# Nanobody mutations against an MBL fold metallo-hydrolase

The target is an MBL fold metallo-hydrolase from Gammaproteobacteria.

Target sequence: MRLVLCLMTVFMSASTFSQTSIPKMSAENGYIEPFKMFDNVYYIGDKWVSSYAIDTSSGLVIIDTLDFPYSKWIPKNLQKLGLGDKAVSYIIVTHGHSDHVGGVEFLQSIYNSKVIMTEKGLELTKKQSEKSKGENTFMPPKVFKFAEDESEVLLGDT

Starting nanobody, numbered sequentially along the chain: QVQLQESGGGLVQPGGSLRLSCTASESSDGILVMGWYRQISGKERELVARIISRDGSTDYSDSVKGRFTITRDNTKNTVYLQMNSLKRGDTAVYYCNAIVSSYGGRYDIWGQGTQVTVSS

All structures and binding outcomes here are computed predictions, not measurements.

1. What does R106L in CDR3 do to the starting design? The mutant ranks far worse. The binder's Arg106 forms salt bridges with the target's Asp46 and Asp67, hydrogen-bonds to its Asn29 backbone and rests against its Tyr70. With leucine, no reliable binding mode is predicted, probably because a short, uncharged side chain leaves both acids without a partner. The starting design remains the running best.

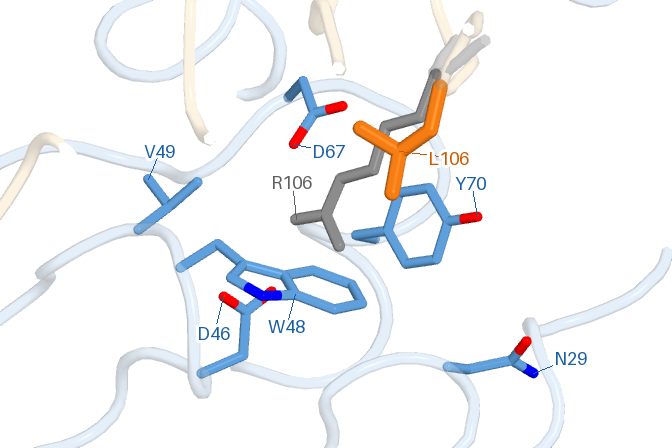
R106L overlaid on the earlier pose, with the old side chain gray, the new one orange and target residues including Asp46, Asp67 and Tyr70 blue. Throughout, dashed lines are the polar contacts of just the one model drawn; the text counts only contacts that most of the models share.

2. How does S101Q in CDR3 fare? It is strongly disfavored by the calculation and is dropped. The binder's Ser101 hydrogen-bonds to the target's Asp67 and Ser98 and lies against Asp99. Glutamine is also polar, but the mutant cannot be placed with confidence, suggesting that its longer side chain does not fit where the small hydroxyl does.

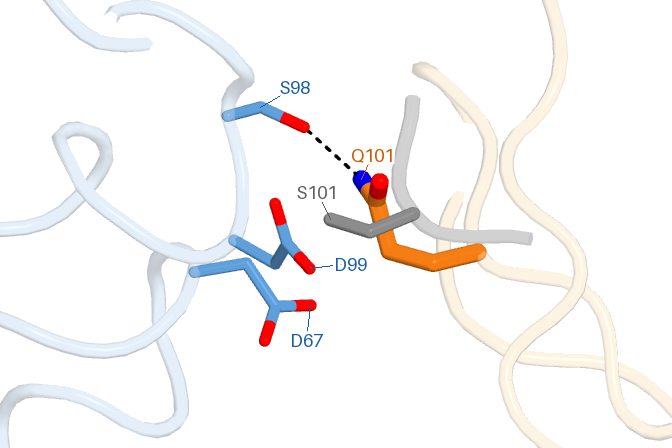
S101Q beside the target's Asp67, Ser98 and Asp99.

3. What follows from V33L in CDR1? The ranking is about the same, so valine stays. Both side chains touch the target's Trp48, and the extra carbon seems to add little. Elsewhere, the binder's Tyr103 leaves the target's Lys131 for Phe68, Asn136 and Phe138, with no net benefit.

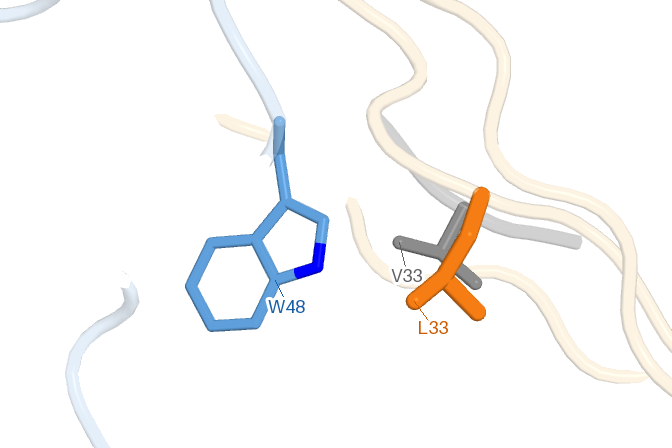
V33L beside the target's Trp48.

4. What happens with L32F/R106K, in CDR1 and CDR3? The pair is expected to reduce affinity sharply and is discarded. The binder's Leu32 sits against the target's Trp48, Val49 and Asp99, whereas the mutant has no dependable pose. Phenylalanine may crowd that site, or lysine may keep the charge of Arg106 without reproducing its forked hydrogen-bonding geometry. The two effects cannot be separated.

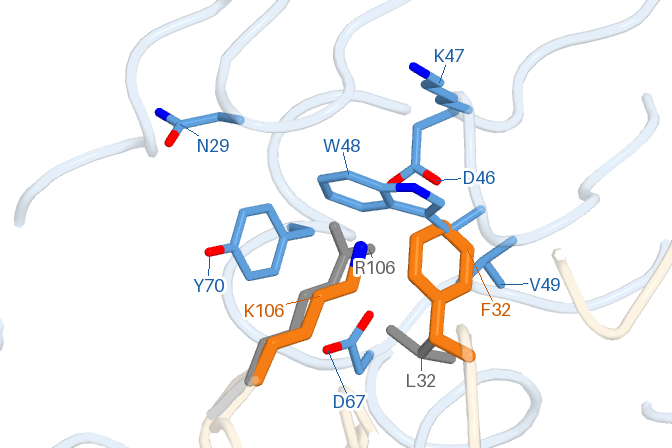
L32F/R106K overlaid on the earlier pose, near the target's Asp46, Trp48, Val49 and Asp67.

5. How does the CDR1 pair D29H/L32N compare? It ranks far below the running best and yields no convincing complex. The binder's Asp29 only grazes the target's His97 and Gln128, while Leu32 covers nonpolar target surface at Trp48 and Val49. Putting polar asparagine there is a plausible cause, although the lost charge at position 29 could also matter. Neither mutation is kept.

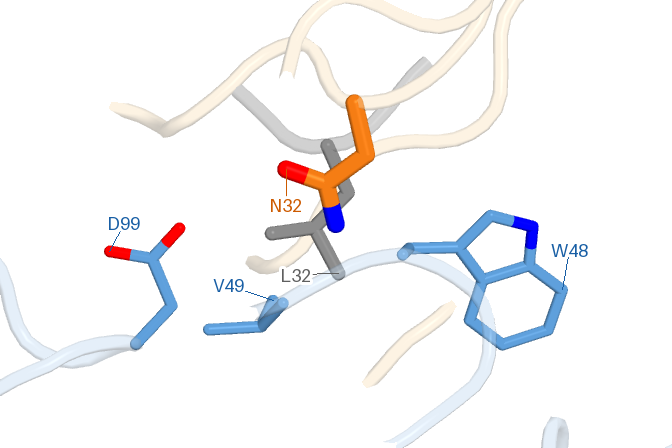
L32N with the target's Trp48, Val49 and Asp99.

6. What is the effect of Y103H in CDR3? Predicted affinity is essentially unchanged, and tyrosine stays. Tyrosine leans on the target's Lys131 and Ser132; histidine instead meets Phe68, Asn136 and Phe138 and hydrogen-bonds to the Asn136 backbone. Losses elsewhere, including the bond from the binder's Ser28 backbone to the target's Gln128, may offset these gains.

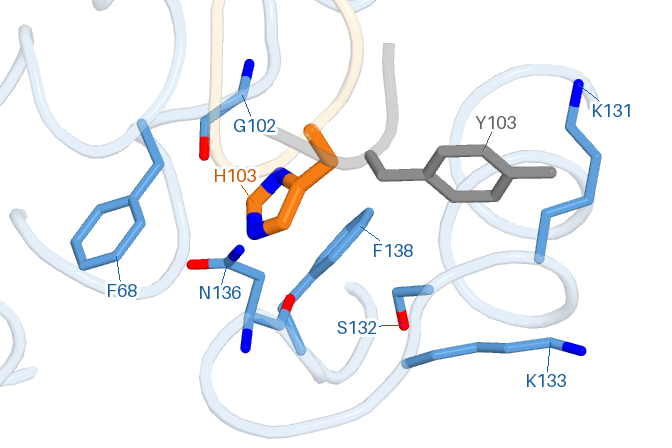
Y103H among the target's Phe68, Lys131, Ser132, Asn136 and Phe138.

7. Where does G30A in CDR1 rank? It comes out about level with the running best and is not adopted. Glycine here only brushes the target's His97, Ser98 and Asp99, and alanine remains at the fringe of His97 and Asp99. The added methyl group appears to be tolerated without finding a useful contact.

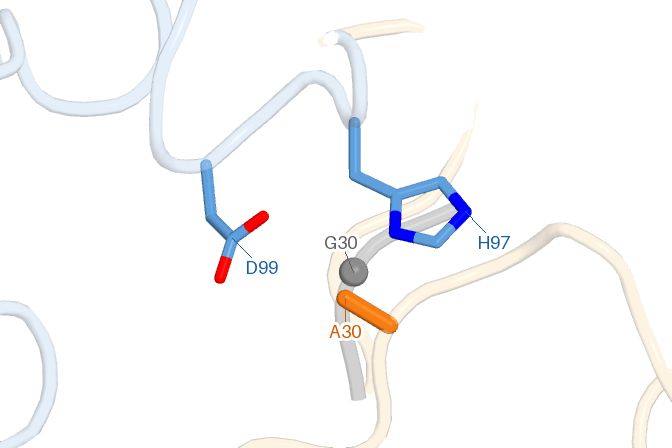
G30A near the target's His97 and Asp99.

8. What does V33P do in CDR1? This mutant ranks better and becomes the running best. Proline touches the target's Trp48, as valine does, but the surroundings shift: the binder's Asp29 meets the target's His97, its Arg50 reaches Trp48, and its Arg54 hydrogen-bonds to Tyr43. Hydrogen bonds to the target's Gln128 and Asn29 are lost. Since leucine makes no difference here, proline may help by restricting the backbone rather than by supplying nonpolar bulk.

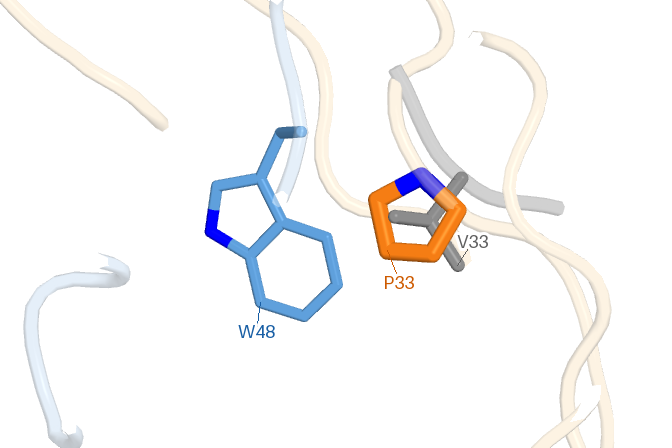
V33P beside the target's Trp48.

9. With Pro33 in place, how does R106W in CDR3 fare? The calculation heavily disfavors it, and arginine stays. Arginine still pairs with the target's Asp46 and Asp67 and contacts Tyr70, but the mutant has no trustworthy placement. Tryptophan could in principle stack on a tyrosine, yet it is bulky and neutral, which likely suits this acidic site poorly.

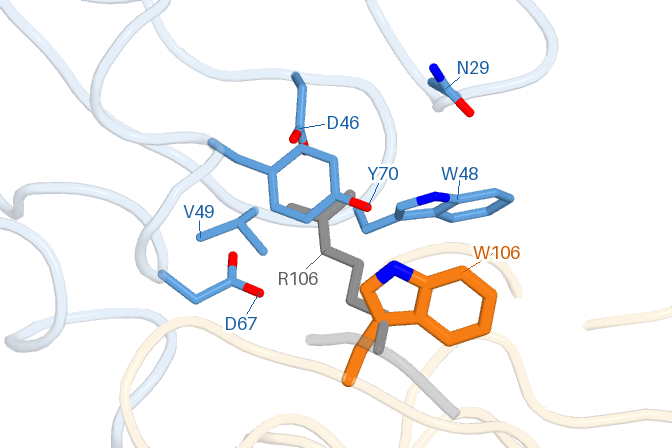
R106W overlaid on the earlier pose, near the target's Asp46, Trp48, Asp67 and Tyr70.

10. What comes of G104D/R106T in CDR3? The mutant ranks far worse and is set aside. The binder's Gly104 makes only glancing contact with the target's Phe68, Pro69 and Asn136. Threonine cannot form the salt bridges of Arg106, and aspartate adds negative charge to a loop facing target acids. No reliable complex emerges, in line with the other Arg106 replacements, though G104D may share the responsibility.

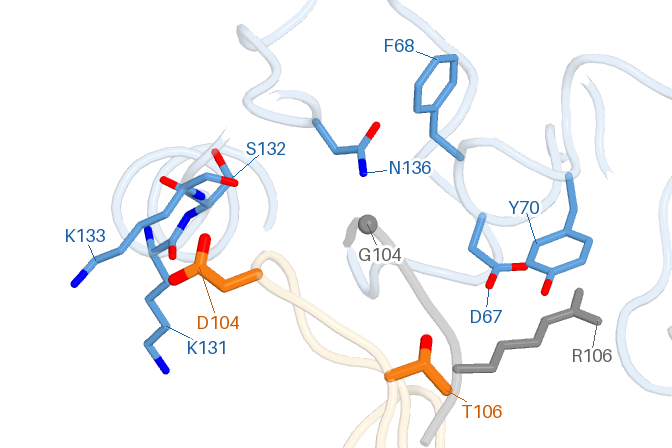
G104D/R106T overlaid on the earlier pose, near the target's Asp67, Phe68, Tyr70 and Asn136.

11. How does CDR3 respond to Y103K/G104L? These mutations are expected to reduce affinity greatly, and neither is kept. In the running best, the binder's Tyr103 lies against the target's Ser132 and Phe138; the mutant's position is uncertain. Lysine might be repelled by the target's Lys131 and Lys133, or leucine might obstruct a turn that glycine allows.

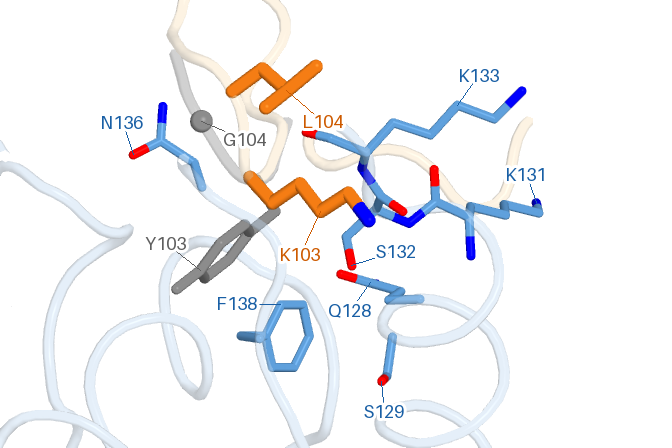
Y103K/G104L overlaid on the earlier pose, near the target's Lys131, Ser132, Lys133 and Phe138.

12. What about R50L in CDR2? It ranks worse, so arginine stays. The binder's Arg50 is close to the like-charged Lys47 of the target, but it also rests on Trp48. Leucine removes that repulsion while making no lasting target contact. The salt bridge from the binder's Asp59 to Lys47 also disappears, as does a hydrogen bond from its Ser101 to the target's Ser98. These losses apparently outweigh new contacts made by the binder's Arg106.

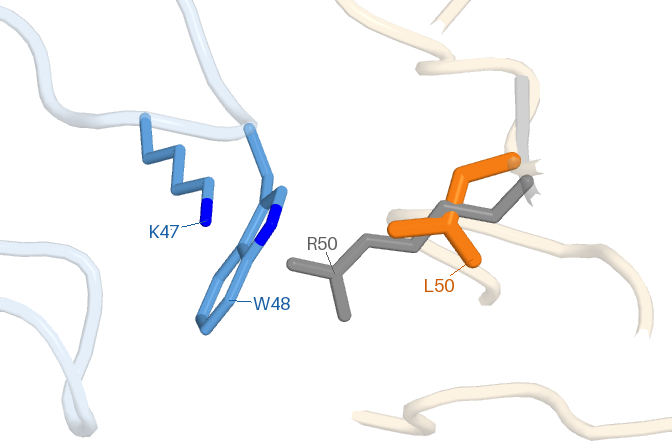
R50L with the target's Lys47 and Trp48.

13. What is the result of I99L/Y103G in CDR3? The pair is favored by the calculation and joins Pro33 in the running best. Leucine settles against the target's Trp48, which isoleucine hardly reaches. Glycine gives up tyrosine's contacts with the target's Ser132 and Phe138, but its backbone hydrogen-bonds to Gln128. The binder's Asp29 also trades contact with the target's His97 for a salt bridge to Lys131. Closer packing, a freer loop or both could explain the gain.

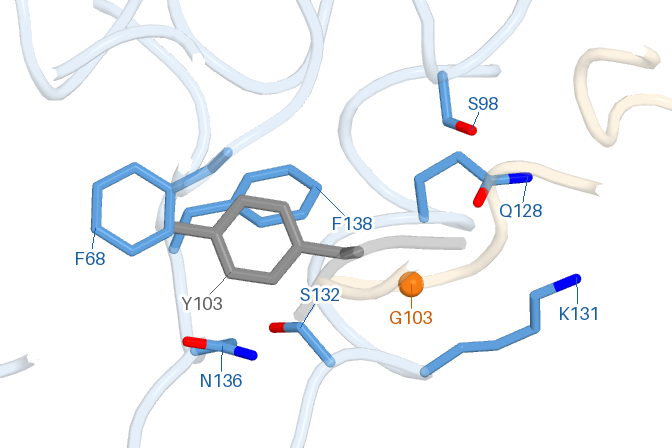
Y103G among the target's Gln128, Lys131, Ser132 and Phe138.

14. How does R54N/L99E, in CDR2 and CDR3, compare? It ranks far worse and is dropped. The binder's Arg54 hydrogen-bonds to the target's Lys47 backbone and lies along Trp48, Val49 and Ser50. Asparagine probably lacks that reach, while glutamate puts a charge where Leu99 meets the Trp48 ring. Either change could explain why no credible pose is found.

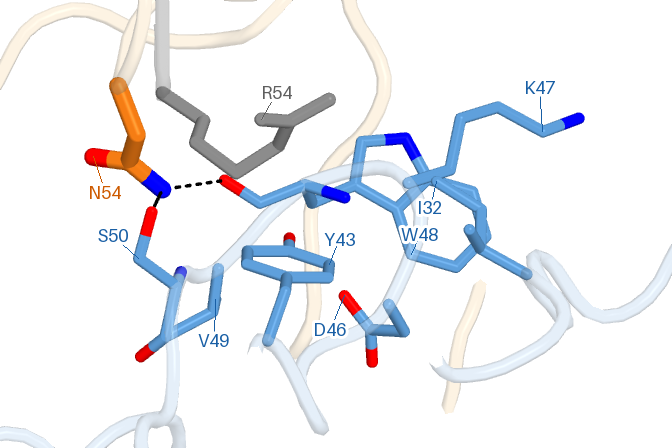
R54N near the target's Lys47, Trp48, Val49 and Ser50.

15. What happens with S102E in CDR3? It is expected to enhance affinity and is carried forward. Serine scarcely engages the target, whereas glutamate forms a salt bridge with the target's Lys131, hydrogen-bonds to His97 and Gln128, and bonds to Ser98 through its backbone. Its length and charge seem well matched to this polar patch. The binder's Gly103 and Gly105 gain backbone-to-backbone bonds with the target's Ser132 and Phe68, respectively, although its Asp29 loses the bridge to Lys131 and its Gly104 a bond to Asn136.

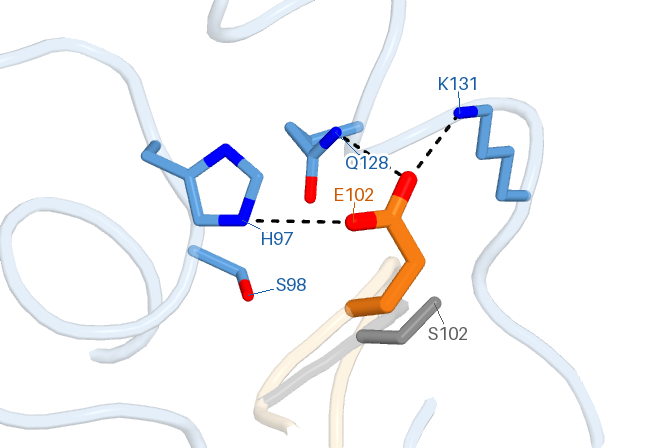
S102E with the target's His97, Ser98, Gln128 and Lys131.

16. With Glu102 in place, what does G103S do in CDR3? It is disfavored by the calculation, and glycine stays. Serine touches the target's Lys131 but loses glycine's backbone bonds to Gln128 and Ser132. The binder's Glu102, Gly105 and Arg106 also lose hydrogen bonds, though Gly104 regains its bond. Earlier designs accommodate tyrosine or histidine here, so the preference for glycine may belong to this particular loop conformation.

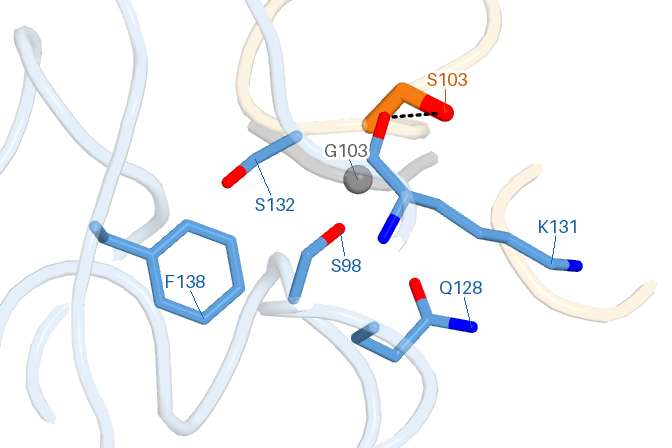
G103S near the target's Gln128, Lys131 and Ser132.

17. Where does L99W in CDR3 rank? It ranks far worse than the running best, and leucine stays. Leucine fits against the target's Trp48, but with tryptophan the binding geometry cannot be predicted with confidence. Both isoleucine and leucine are accommodated here, so the large, rigid ring may simply need too much room.

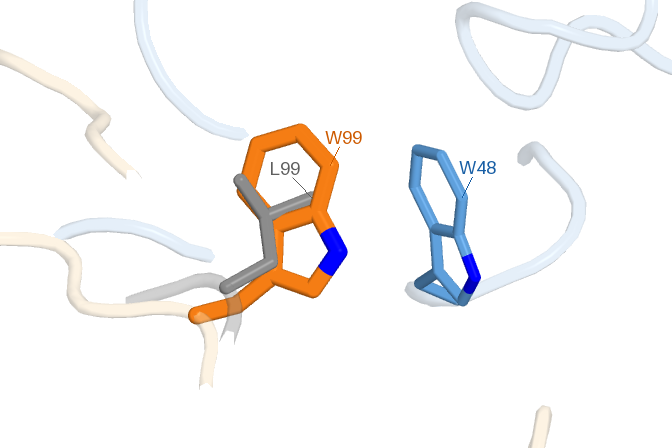
L99W overlaid on the earlier pose, beside the target's Trp48.

The best design overall carries V33P/I99L/S102E/Y103G. It ranks far better than the start, and its interface is predicted with moderate confidence.

Final nanobody: QVQLQESGGGLVQPGGSLRLSCTASESSDGILPMGWYRQISGKERELVARIISRDGSTDYSDSVKGRFTITRDNTKNTVYLQMNSLKRGDTAVYYCNALVSEGGGRYDIWGQGTQVTVSS

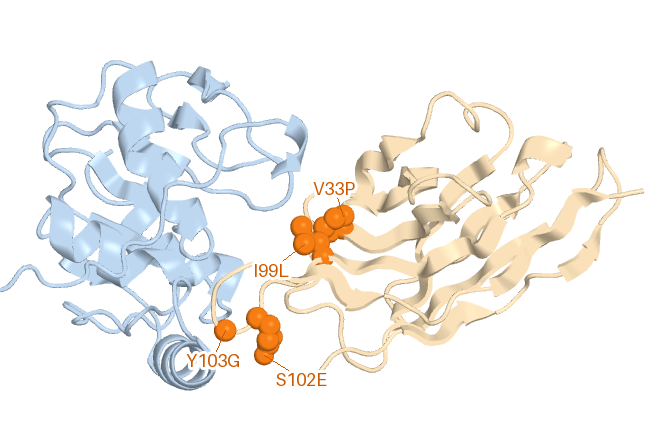
The final complex, with the target pale blue, the binder pale orange and side chains that differ from the start as orange spheres.

The predictions favor a binder that satisfies the target's acids and surrounds its Trp48. For Asp46 and Asp67, they favor arginine at binder position 106, with a small, hydrogen-bonding serine at 101 to engage Asp67 and Ser98. Around Trp48, they favor the binder's moderately sized nonpolar Leu32, Pro33, Ile52 and Leu99, together with its long Arg50 and Arg54, while its Asp59 pairs with the target's Lys47. The case for positions 32 and 54 rests on contacts and paired mutations, and that for 52 and 59 on contacts alone.

Toward the target's His97, Gln128 and Lys131, the predictions favor glutamate at binder position 102 followed by glycine at 103, which appears to let the loop bond through its backbone. They argue against replacing the binder's Arg106, lengthening Ser101 to glutamine, putting a bulky ring at 99, or exchanging Arg50 for leucine merely because a like charge lies nearby.